The surface that the binder covered on 2-amino-4-hydroxy-6-hydroxymethyldihydropteridine pyrophosphokinase from Oceanispirochaeta consisted largely of loops, with short pieces of strand and helix. It offered nonpolar side chains, exposed backbone and several charged groups.

Target sequence: MNSYLGVGSNLDPKKNIKLALKELINQGFSIQKVSTHYRTEPLKHKENPSYINGIWCLNEYSGSRSSLKDILKNIETKCGRIRTDDPYSSRTLDLDIILHRDYISPDILTREFIFVPLLEIAPNLKLPGLGKLNACAAPSDRQRMQPLSDFTNELRRMIHE

Starting minibinder, 93 residues: MTREEIKEEMSRLLEEVMELLESGRVDEAEAKVRRALEEVRSSGPGRGSPIGRLAIRLLFILLLLIQIYRNRDDDDEDDVDRLVRAFRRELDD

Computed backbone of the complex, before any changes:
């Protein structure tokens, strides 16, 4: 079963997302697909810079959610993440587990910047114990999510090197 | 059933599910939600409609809440609050 990561950054986002993808590949992860990446507006603290968000599909990772989370935290640290108590502060890089084994992130049902790109690369995705994600997807407001085609193509080339 | 009637039913269902979950009656909460999901899926006019998709999404949020309560020691401490807030936002739309 594939795992899905949510990727986000609003500080040097193109640079930091590329560094994160490269590091994940260097650690031996097989990346099956990269979704379209979007520029998105912050939900709160509108003074914060806009985000780039996307979804990465990992081929077969047999480790636990806890071990994957530790690996992702290490990559976030290498990309200069500074942790704060404000969840809406500027972020150099966020790598979140969206779906791994039977773990399902709450964001999968509730955040456009998660379920829109996720359904792009996995349109028939079944959520363990729930059902098909496409059975409940709401129409998205694409005006809040602007596709970055050139950047997306750059990332897709990286996973084929 | 009207959009407002579905929202009223889903609001009551959230309260009942949360009471059961807080009381440790996780299997009863799940059975209640799955019965509701079966009813939505077997009703002909609602399945692919915006109202039917809303009902399924709300029920999926409840099933996810139930999964979090079953796992007891989930390090994602804010997930319950996020799901309850998301559920209530859907009711206000």

The binder's third helix lay across target residues I104, L109, L130 and C136, while its fourth helix met P106 and T110. All structures and effects described here were computed, not measured. Each trial was compared with the reference, the best design up to that point.

Trial 1 made the swap D74Q at the end of the third helix, where the aspartate had no steady contact with the target. The change was predicted to be neutral. Glutamine found no lasting partner either, which probably explains the result, and the starting design remained the reference.

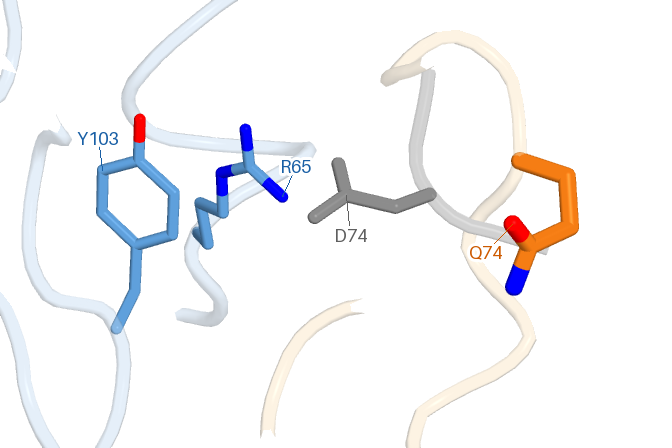
D74Q near target R65 and Y103, with the old side chain in gray, the new one in orange and target residues in blue. Only one of the repeated predictions is pictured each time, with dashes for its possible hydrogen bonds; the text counts only contacts that most of the models share.

Trial 2 combined R57H, Q67M and D79E. In the third helix, R57 had touched target C136 and hydrogen-bonded to its backbone, and Q67 had bonded to the backbone of target P128. In the fourth, D79 had rested on target P106. Predicted affinity hardly moved, and the swaps were dropped. H57 bonded to the backbone of target C136 and A138, M67 lay against target G129 and L130, and E79 bonded to target Y103. Binder R53 lost its hydrogen bonds, so gains and losses may have cancelled.

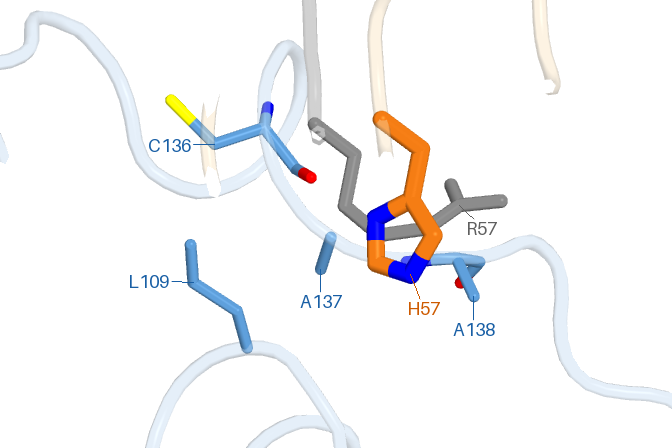
R57H with target L109, C136, A137 and A138.

Trial 3 paired R34E in the second helix with L63K in the third. R34 had bonded to the backbone of target G129, and L63 had leaned on target L130. Predicted affinity fell sharply. E34 made no steady contact, while K63 stayed against L130 and bonded to G129. Glutamate cannot donate a hydrogen bond to a backbone carbonyl, and lysine brought charge to a nonpolar contact, so either could have been responsible.

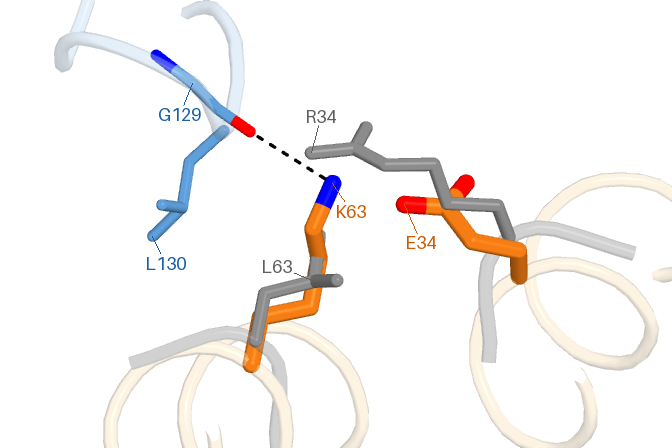
L63K and R34E with target G129 and L130.

Trial 4 introduced E90I in the fourth helix, replacing a glutamate that had no regular target partner. The swap was expected to enhance affinity and entered the reference. I90 only grazed target L109, so the contacts explained little, although removing a charge near a nonpolar surface may have helped.

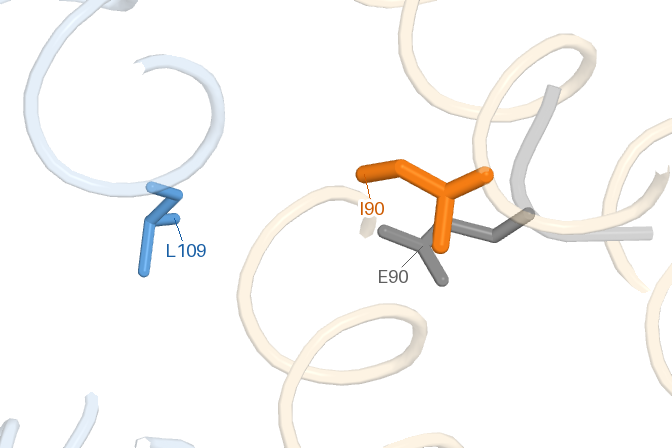
E90I beside target L109.

Trial 5 altered the third helix with R53W, I61V and L63M. R53 had bonded to the backbone of target N134, A135 and A137, while I61 and L63 had touched target L109 and L130, respectively. The set was predicted to be strongly deleterious. The binder could no longer be placed reliably, leaving no contacts to interpret. Tryptophan may have fitted poorly where flexible arginine had reached the backbone, but its effect was not isolated.

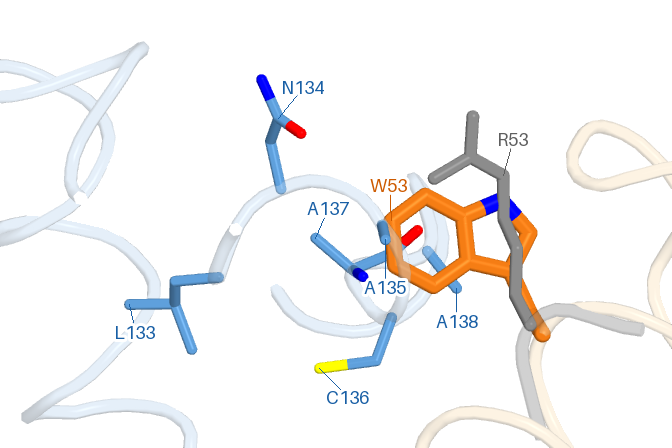
R53W laid onto the earlier design's pose, with target residues L133 through A138.

Trial 6 returned to the unengaged binder residue D74 with D74W. Predicted affinity stayed about level, and the reference stood. The indole settled against target D102 and Y103, suggesting that extra contact at this edge was worth little.

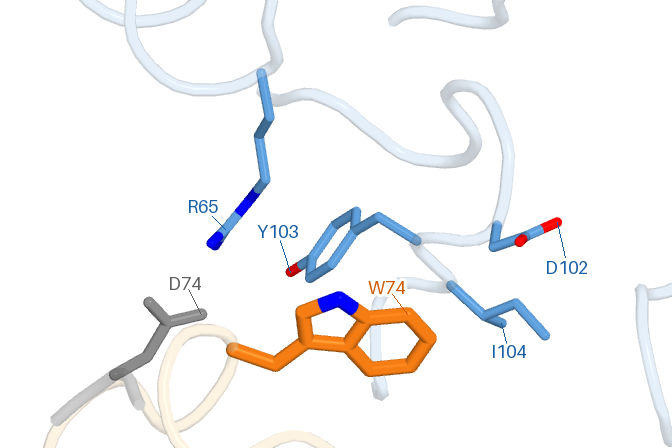
D74W with target R65, D102, Y103 and I104, the old binder laid onto the new pose.

Trial 7 joined R57Y with L64V. R57 had touched target F115 and C136 and bonded to the latter's backbone, while L64, in the third helix, had contacted target I104 and L109. The pair was predicted to diminish binding greatly. No dependable arrangement of the complex emerged. Valine may have been too short for the nonpolar patch, or tyrosine too rigid for the space arginine had occupied.

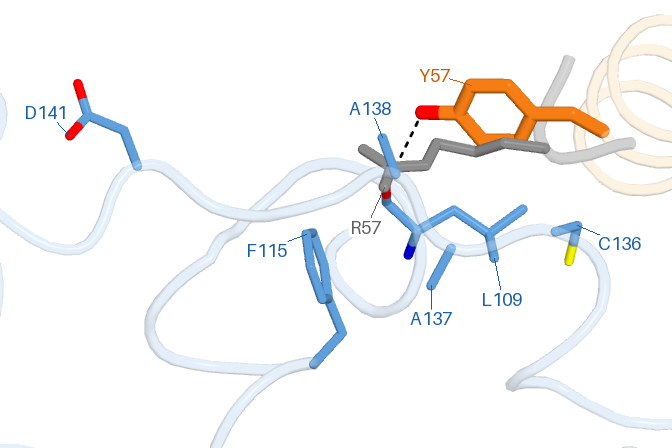
R57Y among target L109, F115, C136, A137, A138 and D141.

Trial 8 made the swaps I56Y and L83Y. I56, in the third helix, had lain against target A135 and C136, and L83, in the fourth, against target P106. These changes were expected to reduce affinity substantially. Y83 gained a bond to the backbone of target I104, but the binder shifted and Y56 scarcely reached C136. The larger rings plausibly did not fit the original arrangement.

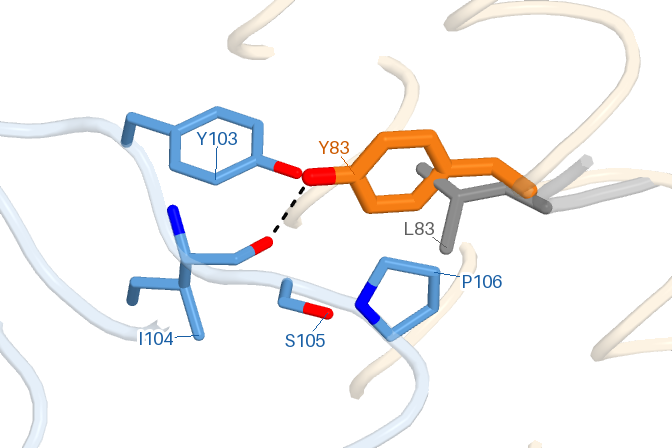
L83Y with target Y103, I104, S105 and P106, the old binder laid onto the new pose.

Trial 9 brought F60N and Q67Y into the third helix. F60 had covered target L109, L130 and G131, and Q67 had bonded to the backbone of target P128. Predicted affinity rose, and both swaps joined E90I in the reference. N60 touched target C136, while Y67 spread over target D102, I104, P128, G129 and L130 and bonded to the D102 backbone. A broad ring with a hydroxyl seemed suited to that mixed surface, but neither swap was tested alone.

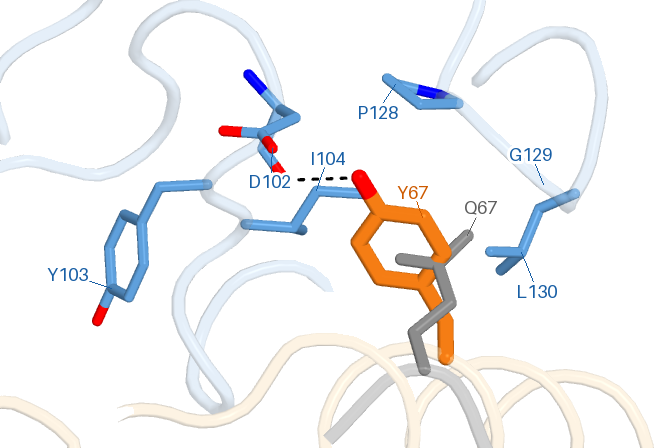
Q67Y with target D102, Y103, I104, P128, G129 and L130.

Trial 10 tested Y67V and I90L, replacing the tyrosine that spanned target D102 and P128 and an isoleucine that now touched target T110. The pair was predicted to be neutral and was not kept. V67 retained only target G129, L90 had no steady contact, and binder I61 regained target L109. That so much contact could go cautioned against crediting tyrosine alone for the previous gain.

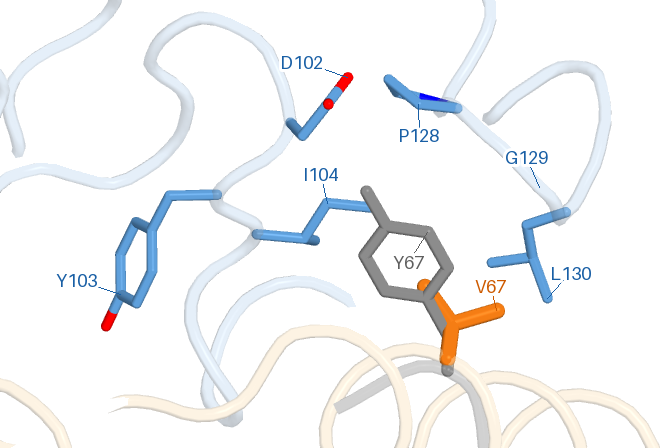
Y67V with target D102, Y103, I104, P128, G129 and L130.

Trial 11 replaced the same tyrosine through Y67W and added R82K. In the fourth helix, R82 had touched target P106 and formed a salt bridge with target D107. Predicted binding was essentially unchanged, so the reference stayed. W67 preserved most of the tyrosine's contacts, including the backbone bond, probably because it too is an aromatic donor. K82 kept P106 but lost the salt bridge, which appeared dispensable in this combination.

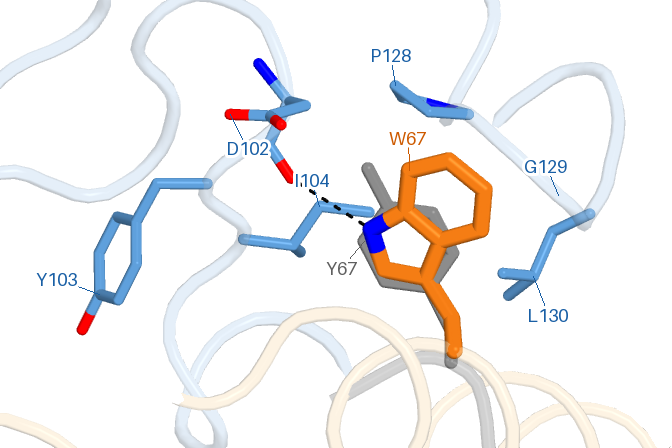
Y67W with target D102, Y103, I104, P128, G129 and L130.

Trial 12 applied I61L and L63V to residues that had touched target T110 and L130, respectively. No appreciable effect on affinity was expected, and neither swap was retained. Both contacts survived, and L61 added target L109, while binder I90 lost T110. These aliphatic replacements apparently did much the same job.

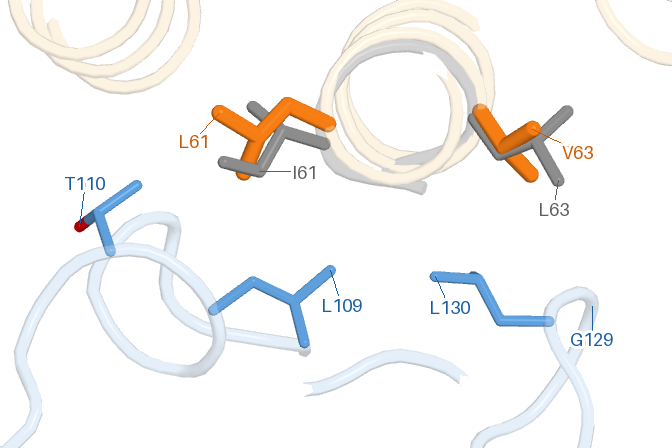
I61L and L63V with target L109, T110, G129 and L130.

Trial 13 combined L63M, L64N and L83F. L63 had met target L130, L64 had nestled among target I104, P106 and L109, and L83 had also touched P106. Predicted affinity dropped steeply, and the binder's placement became uncertain. A polar amide in the nonpolar patch was a plausible cause. However, L63M and an aromatic residue at position 83 had each featured in an earlier large loss.

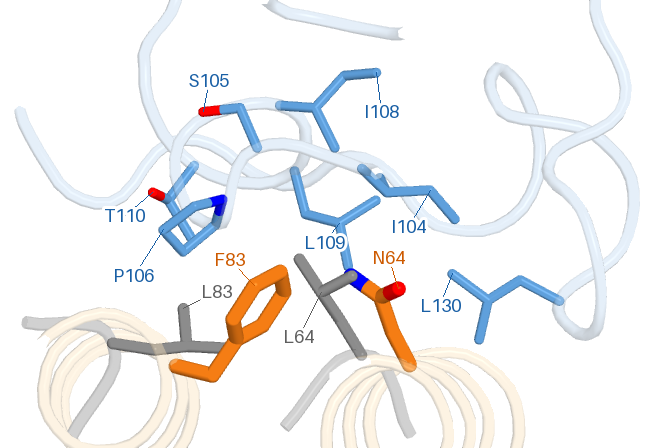
L64N and L83F with target I104, S105, P106, I108, L109, T110 and L130.

Trial 14 comprised L59A, I61T and D75S. In the third helix, L59 had lacked a steady target contact and I61 had touched target T110. D75, in the following loop, had brushed target R65, S66 and K69. The set was predicted to boost binding and was carried forward. A59 made no steady contact, and T61 and S75 only skimmed the target. Elsewhere, binder R53 gained a salt bridge with target D141, and binder R57 bonded to the backbone of target L109, although other contacts were lost. The benefit may therefore have been indirect.

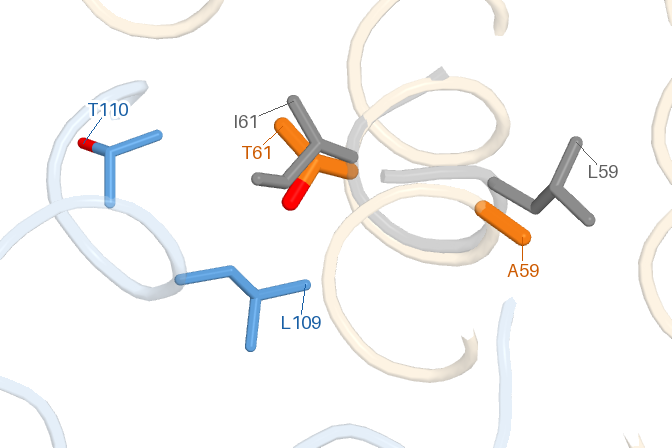
I61T and L59A with target L109 and T110.

Trial 15 paired N60P with S75Q. N60 had rested on target C136, and S75 had lightly touched target R65 and Y103. The swaps were predicted to be deleterious. P60 kept C136, and Q75 met Y103 and bonded to the backbone of target I104, but binder R53 and R57 lost their newly gained contacts. Proline, which lacks a backbone amide hydrogen, may have distorted their helix.

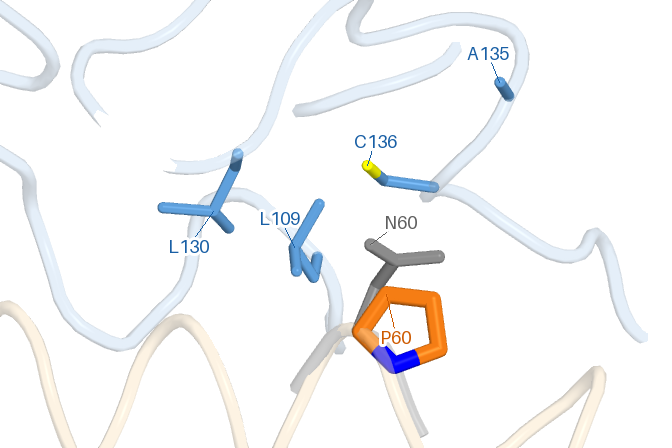
N60P with target L109, L130, A135 and C136.

Trial 16 made L63V alone, shortening the leucine that lay against target L130. Predicted affinity held steady, and the swap was not adopted. V63 still reached L130, as binder L64 now did too, so a smaller aliphatic group seemed sufficient.

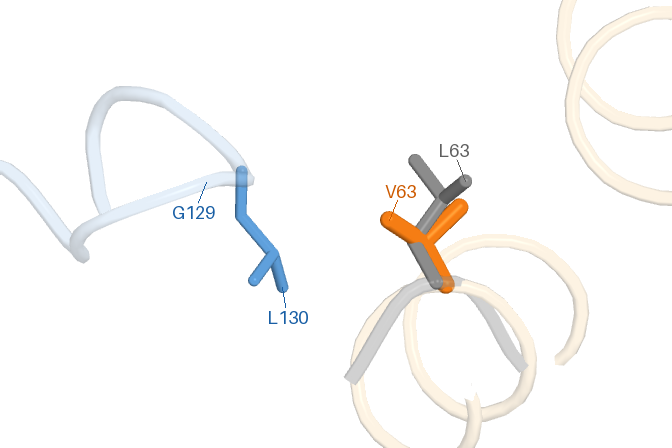
L63V with target G129 and L130.

The best design was that of trial 14, carrying L59A, F60N, I61T, Q67Y, D75S and E90I. Its predicted affinity was far above that of the starting binder, and its interface was modelled with confidence.

Final sequence: MTREEIKEEMSRLLEEVMELLESGRVDEAEAKVRRALEEVRSSGPGRGSPIGRLAIRLANTLLLLIYIYRNRDDSDEDDVDRLVRAFRRILDD

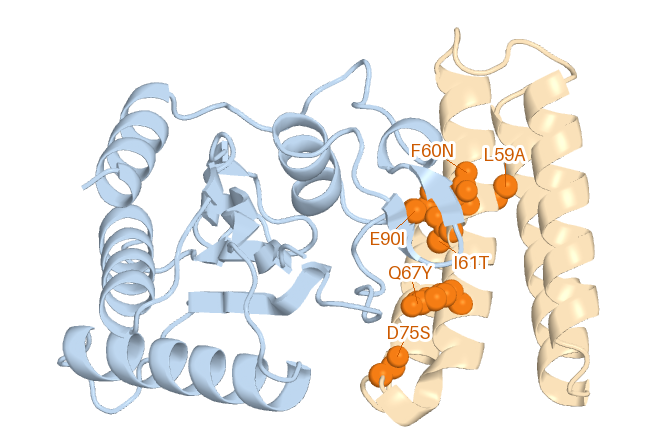
The final complex, with the target in pale blue, the binder in pale orange and side chains that differ from the start as orange spheres.

Overall, the predictions favored moderately sized aliphatic side chains at the binder's nonpolar contacts: leucine at 64 against target I104, leucine at 83 against target P106, and leucine or valine at 63 against target L130. Around these, the best design used arginines at binder positions 34, 53 and 57 to reach the target's backbone and its D141. Isoleucine was preferred to glutamate at binder position 90, the only gain traced to a single swap. Asparagine at 60 and tyrosine at 67 were favored together, as were the smaller residues at 59, 61 and 75, although position 67 tolerated alternatives and position 74 mattered little.

The changes to avoid, all inferred from combined swaps, were bulky aromatics at binder positions 53, 56, 57 and 83, a shorter or polar residue at 64, lysine or methionine at 63, an acid at 34, and proline at 60.